# Recognizing the Backbone and Nonpolar Surfaces of a DUF1659 Protein

A site that mixes exposed backbone with nonpolar side chains poses a double problem: a partner must replace water's hydrogen bonds while fitting the greasy surfaces nearby. Here the site belongs to a DUF1659 domain-containing protein from Oscillospiraceae, and the partner is a 74-residue minibinder with three helices.

Target sequence: MDIEYLLKKSCISLEGQAFTTYGIAAVELRSRKTQFEITDVSLDKAFVSNLVKILNSSKIEICHFSEVVTDELNK

Starting binder: SPELDLTPEQAIRIAAAYIDYVRREGGRIIGTGAGRDLREVMARMLEREPSPELRRAYDRLAALLEELKRRMRQ

Computed backbone of the complex, before any changes:
Amino acid sequence: MDIEYLLKKSCISLEGQAFTTYGIAAVELRSRKTQFEITDVSLDKAFVSNLVKILNSSKIEICHFSEVVTDELNK
Amino acid sequence: SPELDLTPEQAIRIAAAYIDYVRREGGRIIGTGAGRDLREVMARMLEREPSPELRRAYDRLAALLEELKRRMRQ
């Protein structure tokens, strides 16, 4: 399965306060179908963009996607 | 994370709303970005002016965030 990881911007509204946040979608290239998505990884766009680059450059298998994200968040 | 201009009362309500939001998303994997920012803001508030109510809200949020980290590693 050929996966591309994409940055996904979203907004969370809580008690009238808006949070722009960034997640990551794992998309299967041939079907263009999102196989898995982690929303709200970080409010720091640069951090999530770099994580997307790592996921793609290391060709991380989708079964490890969540673990890699968690490991980077805990550094 | 940017400084949020919140009162302690607002932070308590937003923390409760965040916990409810996470429960509503229960079948999806979500990160902890917004929750981590809120936890940091509340930690700074507690350093400036400790409060049992604020401490309880902070503790509930922190416990949820640790649980979500564990779920993401499964």

Every structure and outcome below is a computed view of the interface, not a laboratory finding. Each design introduces mutations into the best binder so far, called the template.

## The central loop and its flanking helices

The first design changes Ile29 to Val, in a binder loop that rests against target Phe36 and Ile38. Following this mutation, predicted binding is about the same, and the template stays. Valine keeps both contacts and adds a backbone hydrogen bond with target Thr39, so isoleucine's extra carbon seems dispensable.

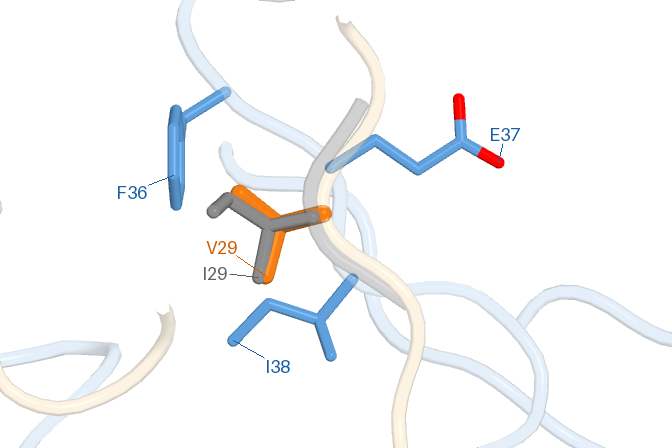
Ile29 to Val, with the old side chain gray, the new one orange, and target Phe36, Glu37 and Ile38 blue. Each close-up shows one of several predicted models, with close polar atoms joined by dashes; the description keeps to bonds found in a majority of the models.

Gly33 to Gln alters the start of helix 2, where the binder's backbone hydrogen-bonds to target Asp40. The bottom line is far poorer predicted binding. The binder cannot be placed with confidence, perhaps because this close backbone approach accommodates a side chain badly.

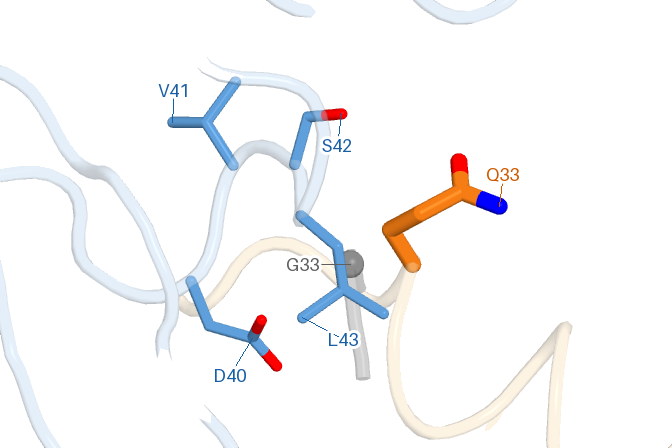
Gly33 to Gln, beside target Asp40, Val41, Ser42 and Leu43.

In helix 1, the binder's Tyr21 covers target Ile12 and Leu14. If we mutate Tyr21 to Val, we see looser modelled binding. Valine only grazes Leu14 and is probably too short to span this nonpolar patch.

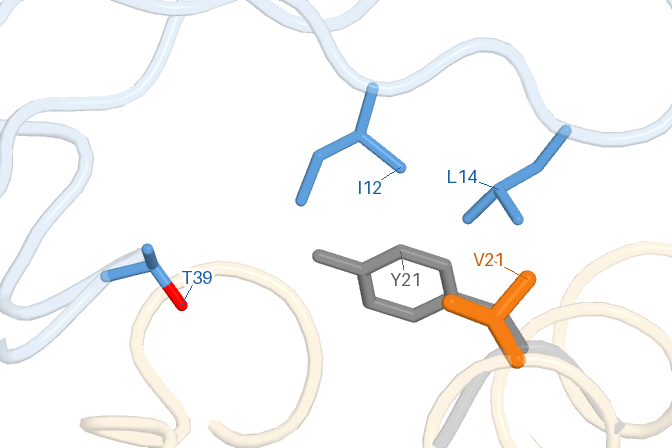
Tyr21 to Val, with target Ile12, Leu14 and Thr39.

Tyr21 to Phe removes just the hydroxyl from the ring over that patch. The computed verdict is a roughly equivalent binder, and tyrosine stays. Phenylalanine contacts target Ile12, while binder Tyr18 gains a hydrogen bond to target Asp40. The ring appears to matter more than its hydroxyl.

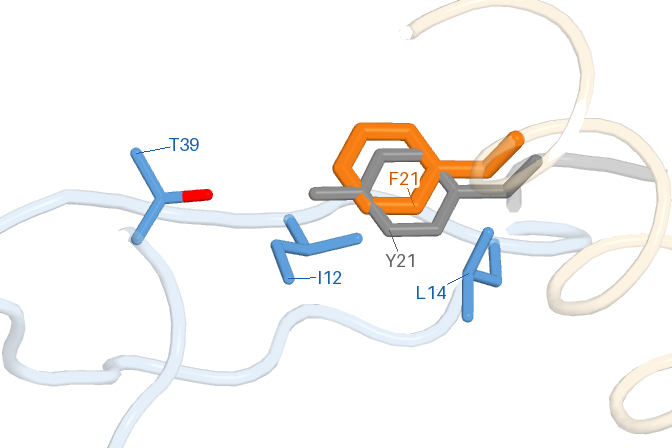
Tyr21 to Phe, with target Ile12, Leu14 and Thr39.

Binder Gly35, in helix 2, only brushes target Asp40. Changing Gly35 to Tyr decreases predicted affinity. No reliable bound arrangement emerges, and the ring may disturb the binder's local shape.

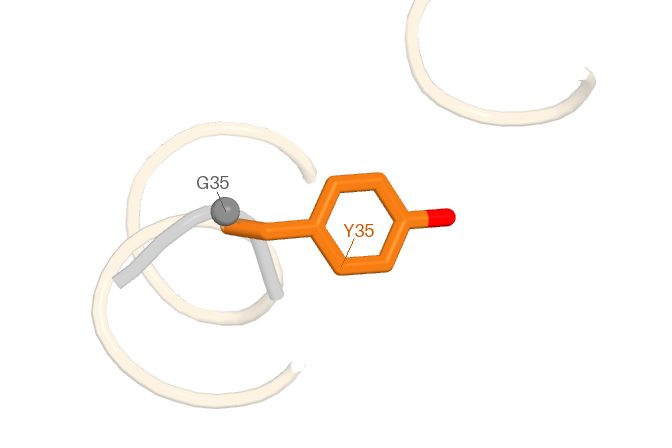
Gly35 to Tyr, with no target residue near enough to draw.

Ile29 to Glu places an acid at the loop position lying against target Phe36 and Ile38. Following this mutation, predicted binding is enhanced, and the design becomes the template. Glutamate keeps both contacts, plausibly through its methylene groups, and gains a backbone hydrogen bond with target Thr39. Valine makes that bond too, so the contacts alone do not explain the gain.

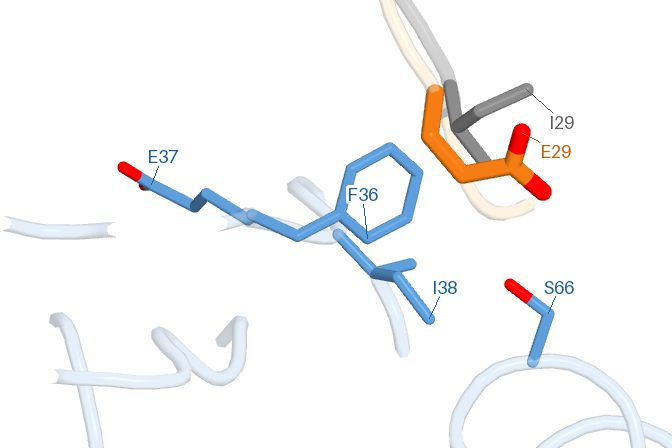
Ile29 to Glu, near target Phe36, Glu37, Ile38 and Ser66.

Tyr21 to Arg replaces the ring over target Ile12 and Leu14 with a flexible cation. The upshot is far poorer predicted binding. Arginine still meets Ile12 and binder Arg36 gains contact with target Leu73, but binder Gly33 loses a hydrogen bond to target Asp40. Charge probably suits this nonpolar patch badly.

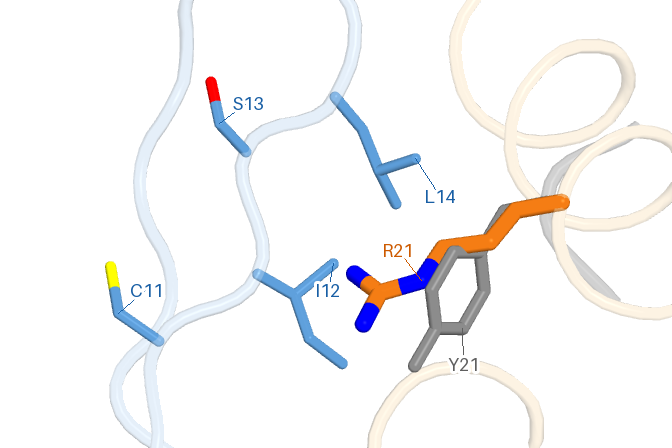
Tyr21 to Arg, beside target Cys11, Ile12, Ser13 and Leu14.

## Contacts near the binder's ends

One design combines Leu4 to Phe, Ile30 to Val and Arg73 to Met. Leu4 lies against target Gln17 and Phe19, while Ile30 and Arg73 skim target Thr39 and Asn74, respectively. With all three introduced, we see looser predicted binding. Phe4 meets target Phe19 and Leu43, and the other two make only marginal contact. Binder Ile14 loses target Gln17 and Phe19, and binder Gly33 loses a hydrogen bond to target Asp40. No single mutation can be blamed.

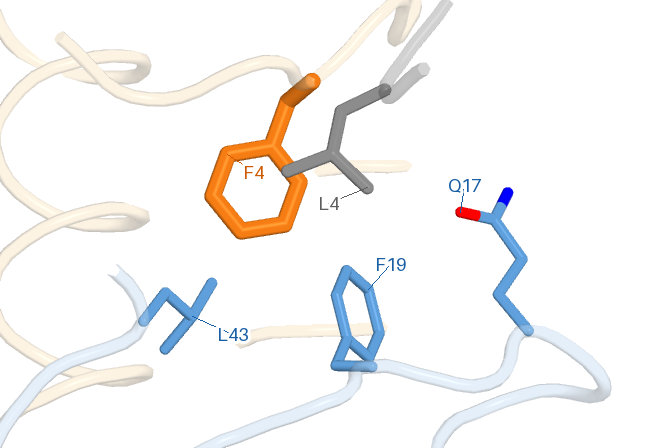
Leu4 to Phe, with target Gln17, Phe19 and Leu43.

Met72 to Thr shortens a helix 3 residue that leans on target Thr70. The computed verdict is a severely impaired binder. Threonine scarcely reaches Thr70, binder Ile14 loses target Gln17, and binder Glu29 loses its backbone bond with target Thr39. Methionine's reach may help seat the whole binder.

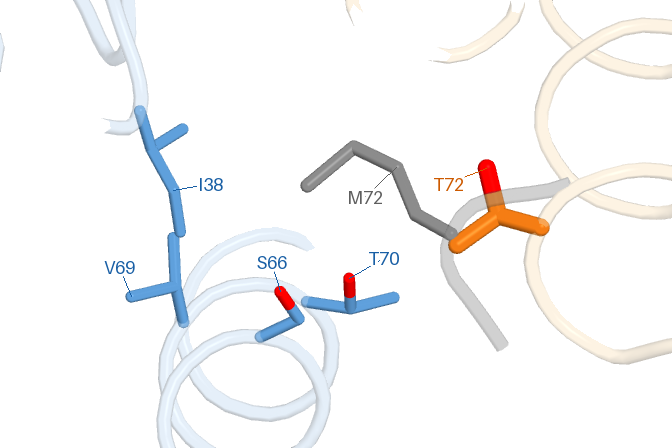
Met72 to Thr, facing target Ile38, Ser66, Val69 and Thr70.

Met72 to His offers the same target threonine a polar ring. This change sharply decreases predicted affinity. The Thr70 contact survives, so the contacts leave the loss unexplained, though methionine's flexible, nonpolar chain may fit better.

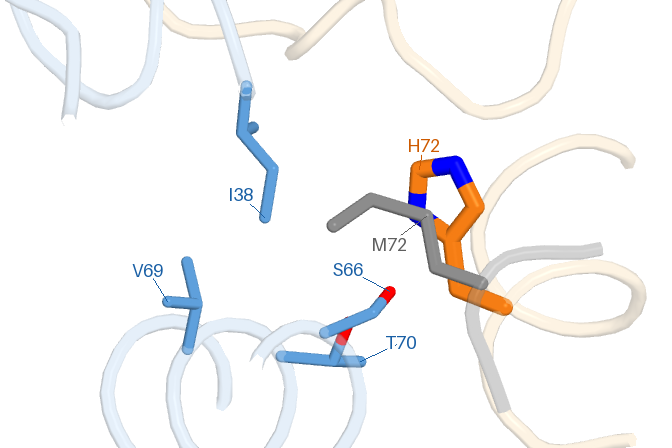
Met72 to His, facing target Ile38, Ser66, Val69 and Thr70.

## Around target Thr39 and Asp40

Thr32 to Ser trims a loop residue whose backbone pairs with that of target Asp40. Following the mutation, predicted binding is essentially unaltered, and the template stays. The pairing persists, and binder Met72 gains contact with target Ile38. Threonine's methyl group seems to contribute little.

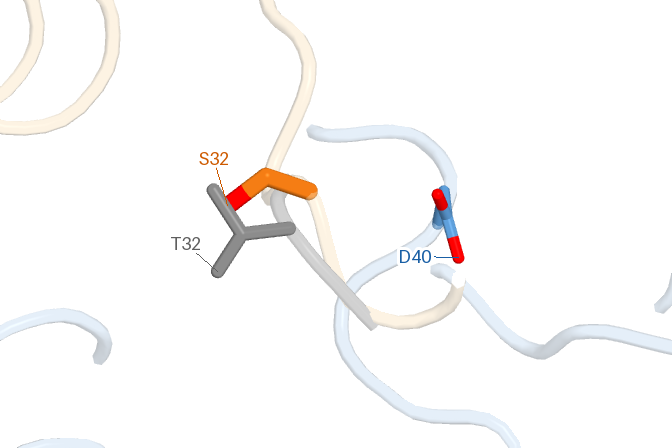
Thr32 to Ser, beside target Asp40.

Ala34 to Leu enlarges a helix 2 residue whose backbone hydrogen-bonds to target Asp40. The bottom line is improved predicted binding, and Leu34 joins the template. Leucine keeps the bond and reaches target Ile12, Phe19 and Leu43, although binder Asp37 loses its contact with Leu43. Burying this nonpolar cluster is the likely benefit.

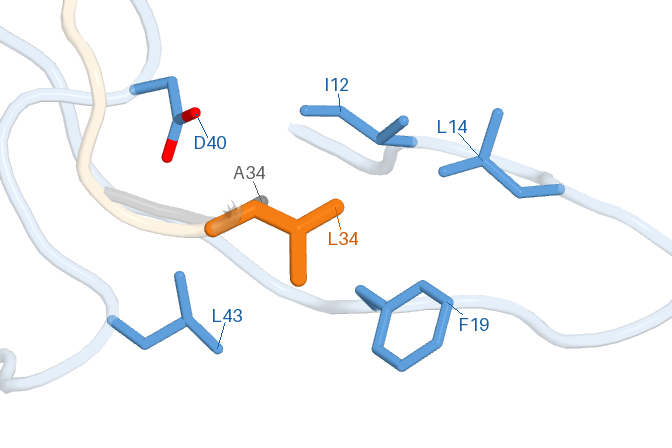
Ala34 to Leu, among target Ile12, Leu14, Phe19, Asp40 and Leu43.

Ala17 to His, Ile30 to Thr and Gly31 to Leu come together. Ala17 sits on target Leu14, Ile30 grazes target Thr39, and Gly31 pairs with that threonine's backbone. If we introduce all three, modelled binding loosens. His17 contacts and hydrogen-bonds to target Glu15 instead, Thr30 bonds to Thr39, and Leu31 keeps its pairing while meeting target Ile38 and Val41. Backbone strain or lost cover of Leu14 might outweigh these additions, but the effects cannot be separated.

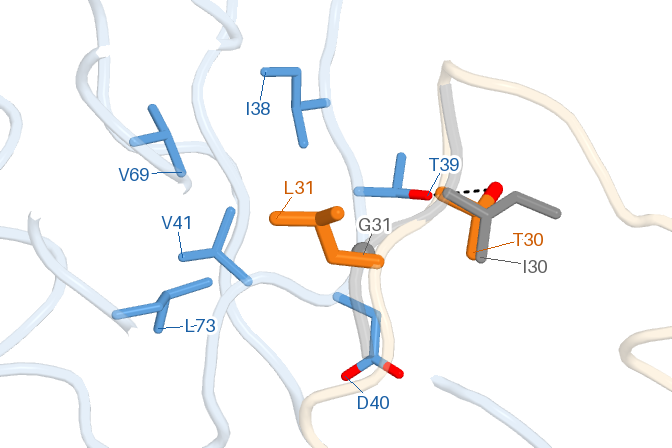
Gly31 to Leu and Ile30 to Thr, near target Ile38, Thr39, Asp40 and Val41.

Another design joins Ile30 to His, Thr32 to Ser and Leu64 to Ala. Ile30 brushes target Thr39, Thr32 pairs with target Asp40, and Leu64, in helix 3, has no lasting target contact. The predicted verdict is an improved binder, and all three enter the template. His30 hydrogen-bonds to Thr39, Ser32 keeps its pairing, and Ala64 remains off the interface. Binder Arg36 and Met72 gain contact with target Leu73 and Val69, respectively. The histidine bond may help, but credit belongs to the set.

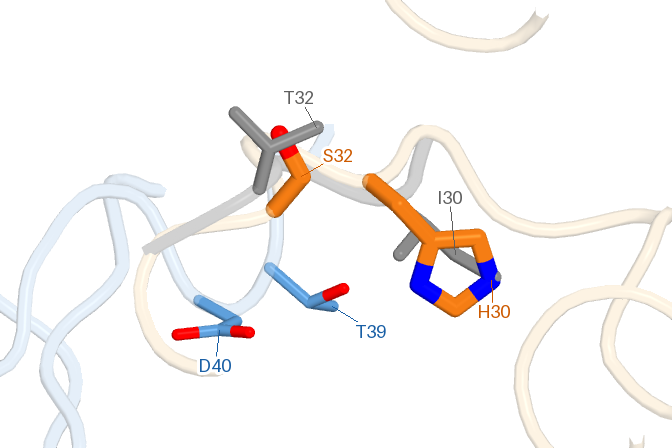
Thr32 to Ser and Ile30 to His, with target Thr39 and Asp40.

Binder Glu29 rests on target Phe36 and Ile38 and bonds through its backbone to target Thr39. Changing Glu29 to Asp decreases predicted affinity. Aspartate keeps Phe36 and the backbone bonds but loses Ile38. Binder Met72 also loses target Val69, while binder His30 gains target Asp40. Since the charge is unchanged, length probably makes the difference.

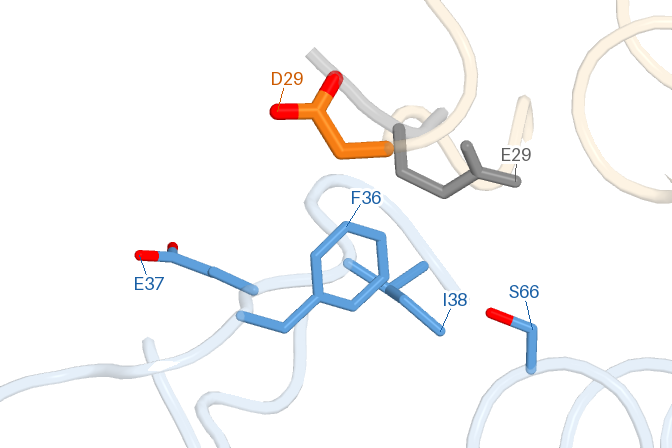
Glu29 to Asp, near target Phe36, Glu37, Ile38 and Ser66.

## The binder's helical surfaces

Lys69 to Arg exchanges cations at a helix 3 position that lightly touches target Asn74. Afterward, predicted binding is little changed, and lysine stays. Arginine finds no persistent partner, which suggests a peripheral position.

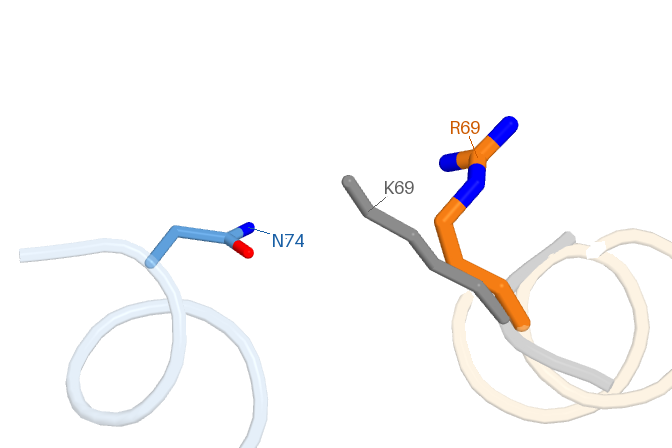
Lys69 to Arg, near target Asn74.

Tyr21 to Asn, Lys69 to Leu and Arg73 to Pro replace the ring over target Ile12 and Leu14 and two residues that skim target Asn74 and Thr70. The result is poorer predicted binding. Asn21 retains only Leu14, neither Leu69 nor Pro73 holds a target contact, and binder Met72 loses target Val69. Both ring loss and proline's disruption of a helix are plausible causes.

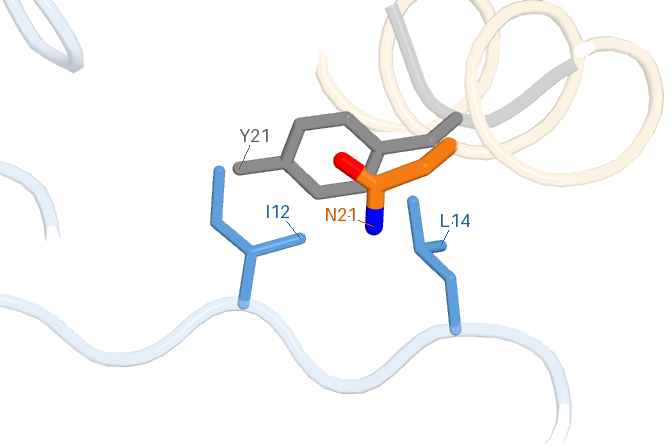
Tyr21 to Asn, with target Ile12 and Leu14.

Binder Gly35 still makes only glancing contact with target Asp40. If we mutate Gly35 to Arg, we see much looser modelled binding. Arginine finds no steady partner, and contacts shift elsewhere. Binder Tyr18, Arg36 and Asp37 gain interactions, but Gly33 and Arg36 lose hydrogen bonds to target Asp40 and Val41, respectively, and Met72 leaves target Ile38. As with tyrosine, bulk here may unsettle helix 2.

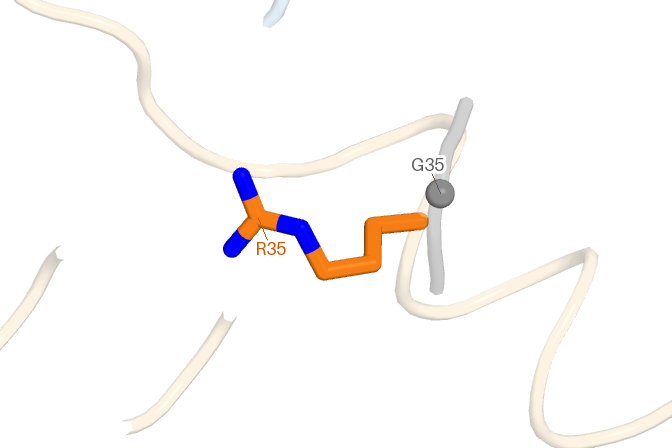
Gly35 to Arg, with no target residue within drawing range.

Gly33 to Asn adds a small polar side chain where the binder's backbone bonds to target Asp40. The computed verdict is a greatly impaired binder. Asparagine keeps those bonds and meets target Ser42, but binder Leu34 loses target Leu43, and binder Arg36 loses target Val41 and Leu73. Together with the glutamine result, this suggests that a side chain here displaces its neighbours.

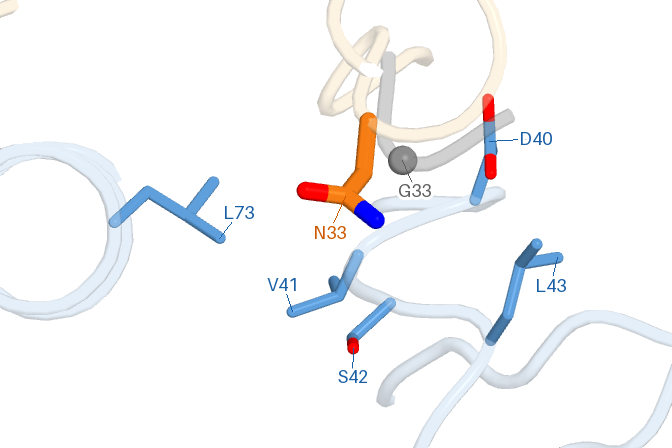
Gly33 to Asn, among target Asp40, Val41, Ser42, Leu43 and Leu73.

## The interface as a whole

The best design carries Ile29 to Glu, Ile30 to His, Thr32 to Ser, Ala34 to Leu and Leu64 to Ala. It is predicted to bind far better than the starting binder, with a confidently modelled interface.

Final binder: SPELDLTPEQAIRIAAAYIDYVRREGGREHGSGLGRDLREVMARMLEREPSPELRRAYDRLAAALEELKRRMRQ

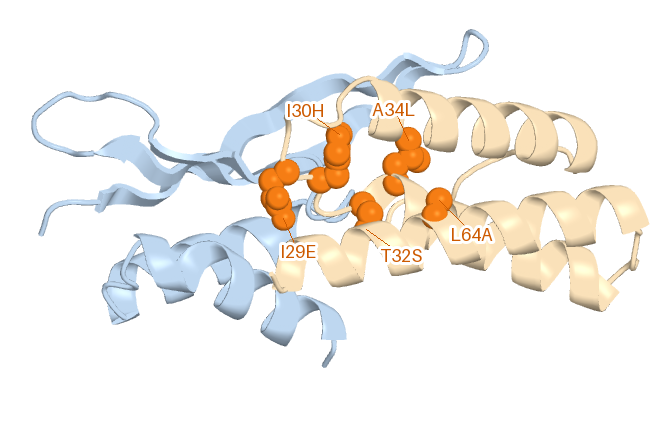
The final complex, with the target pale blue, the binder pale orange and side chains that differ from the start as orange spheres.

The predictions favor a binder whose backbone, from positions 29 to 34, hydrogen-bonds along target Thr39 and Asp40. Within that stretch they prefer glutamate at 29, long enough to reach target Phe36 and Ile38, and leucine at 34 against target Ile12, Phe19 and Leu43. Serine or threonine serves at 32, while histidine at 30 is supported only as part of a combination.

On the flanks, they favor an aromatic ring at binder position 21 over the target's Ile12 and Leu14 patch, and methionine at 72 against target Ile38 and Val69. They argue against replacing Gly33 or Gly35, putting small or charged residues at 21, putting polar residues at 72, or shortening the acid at 29.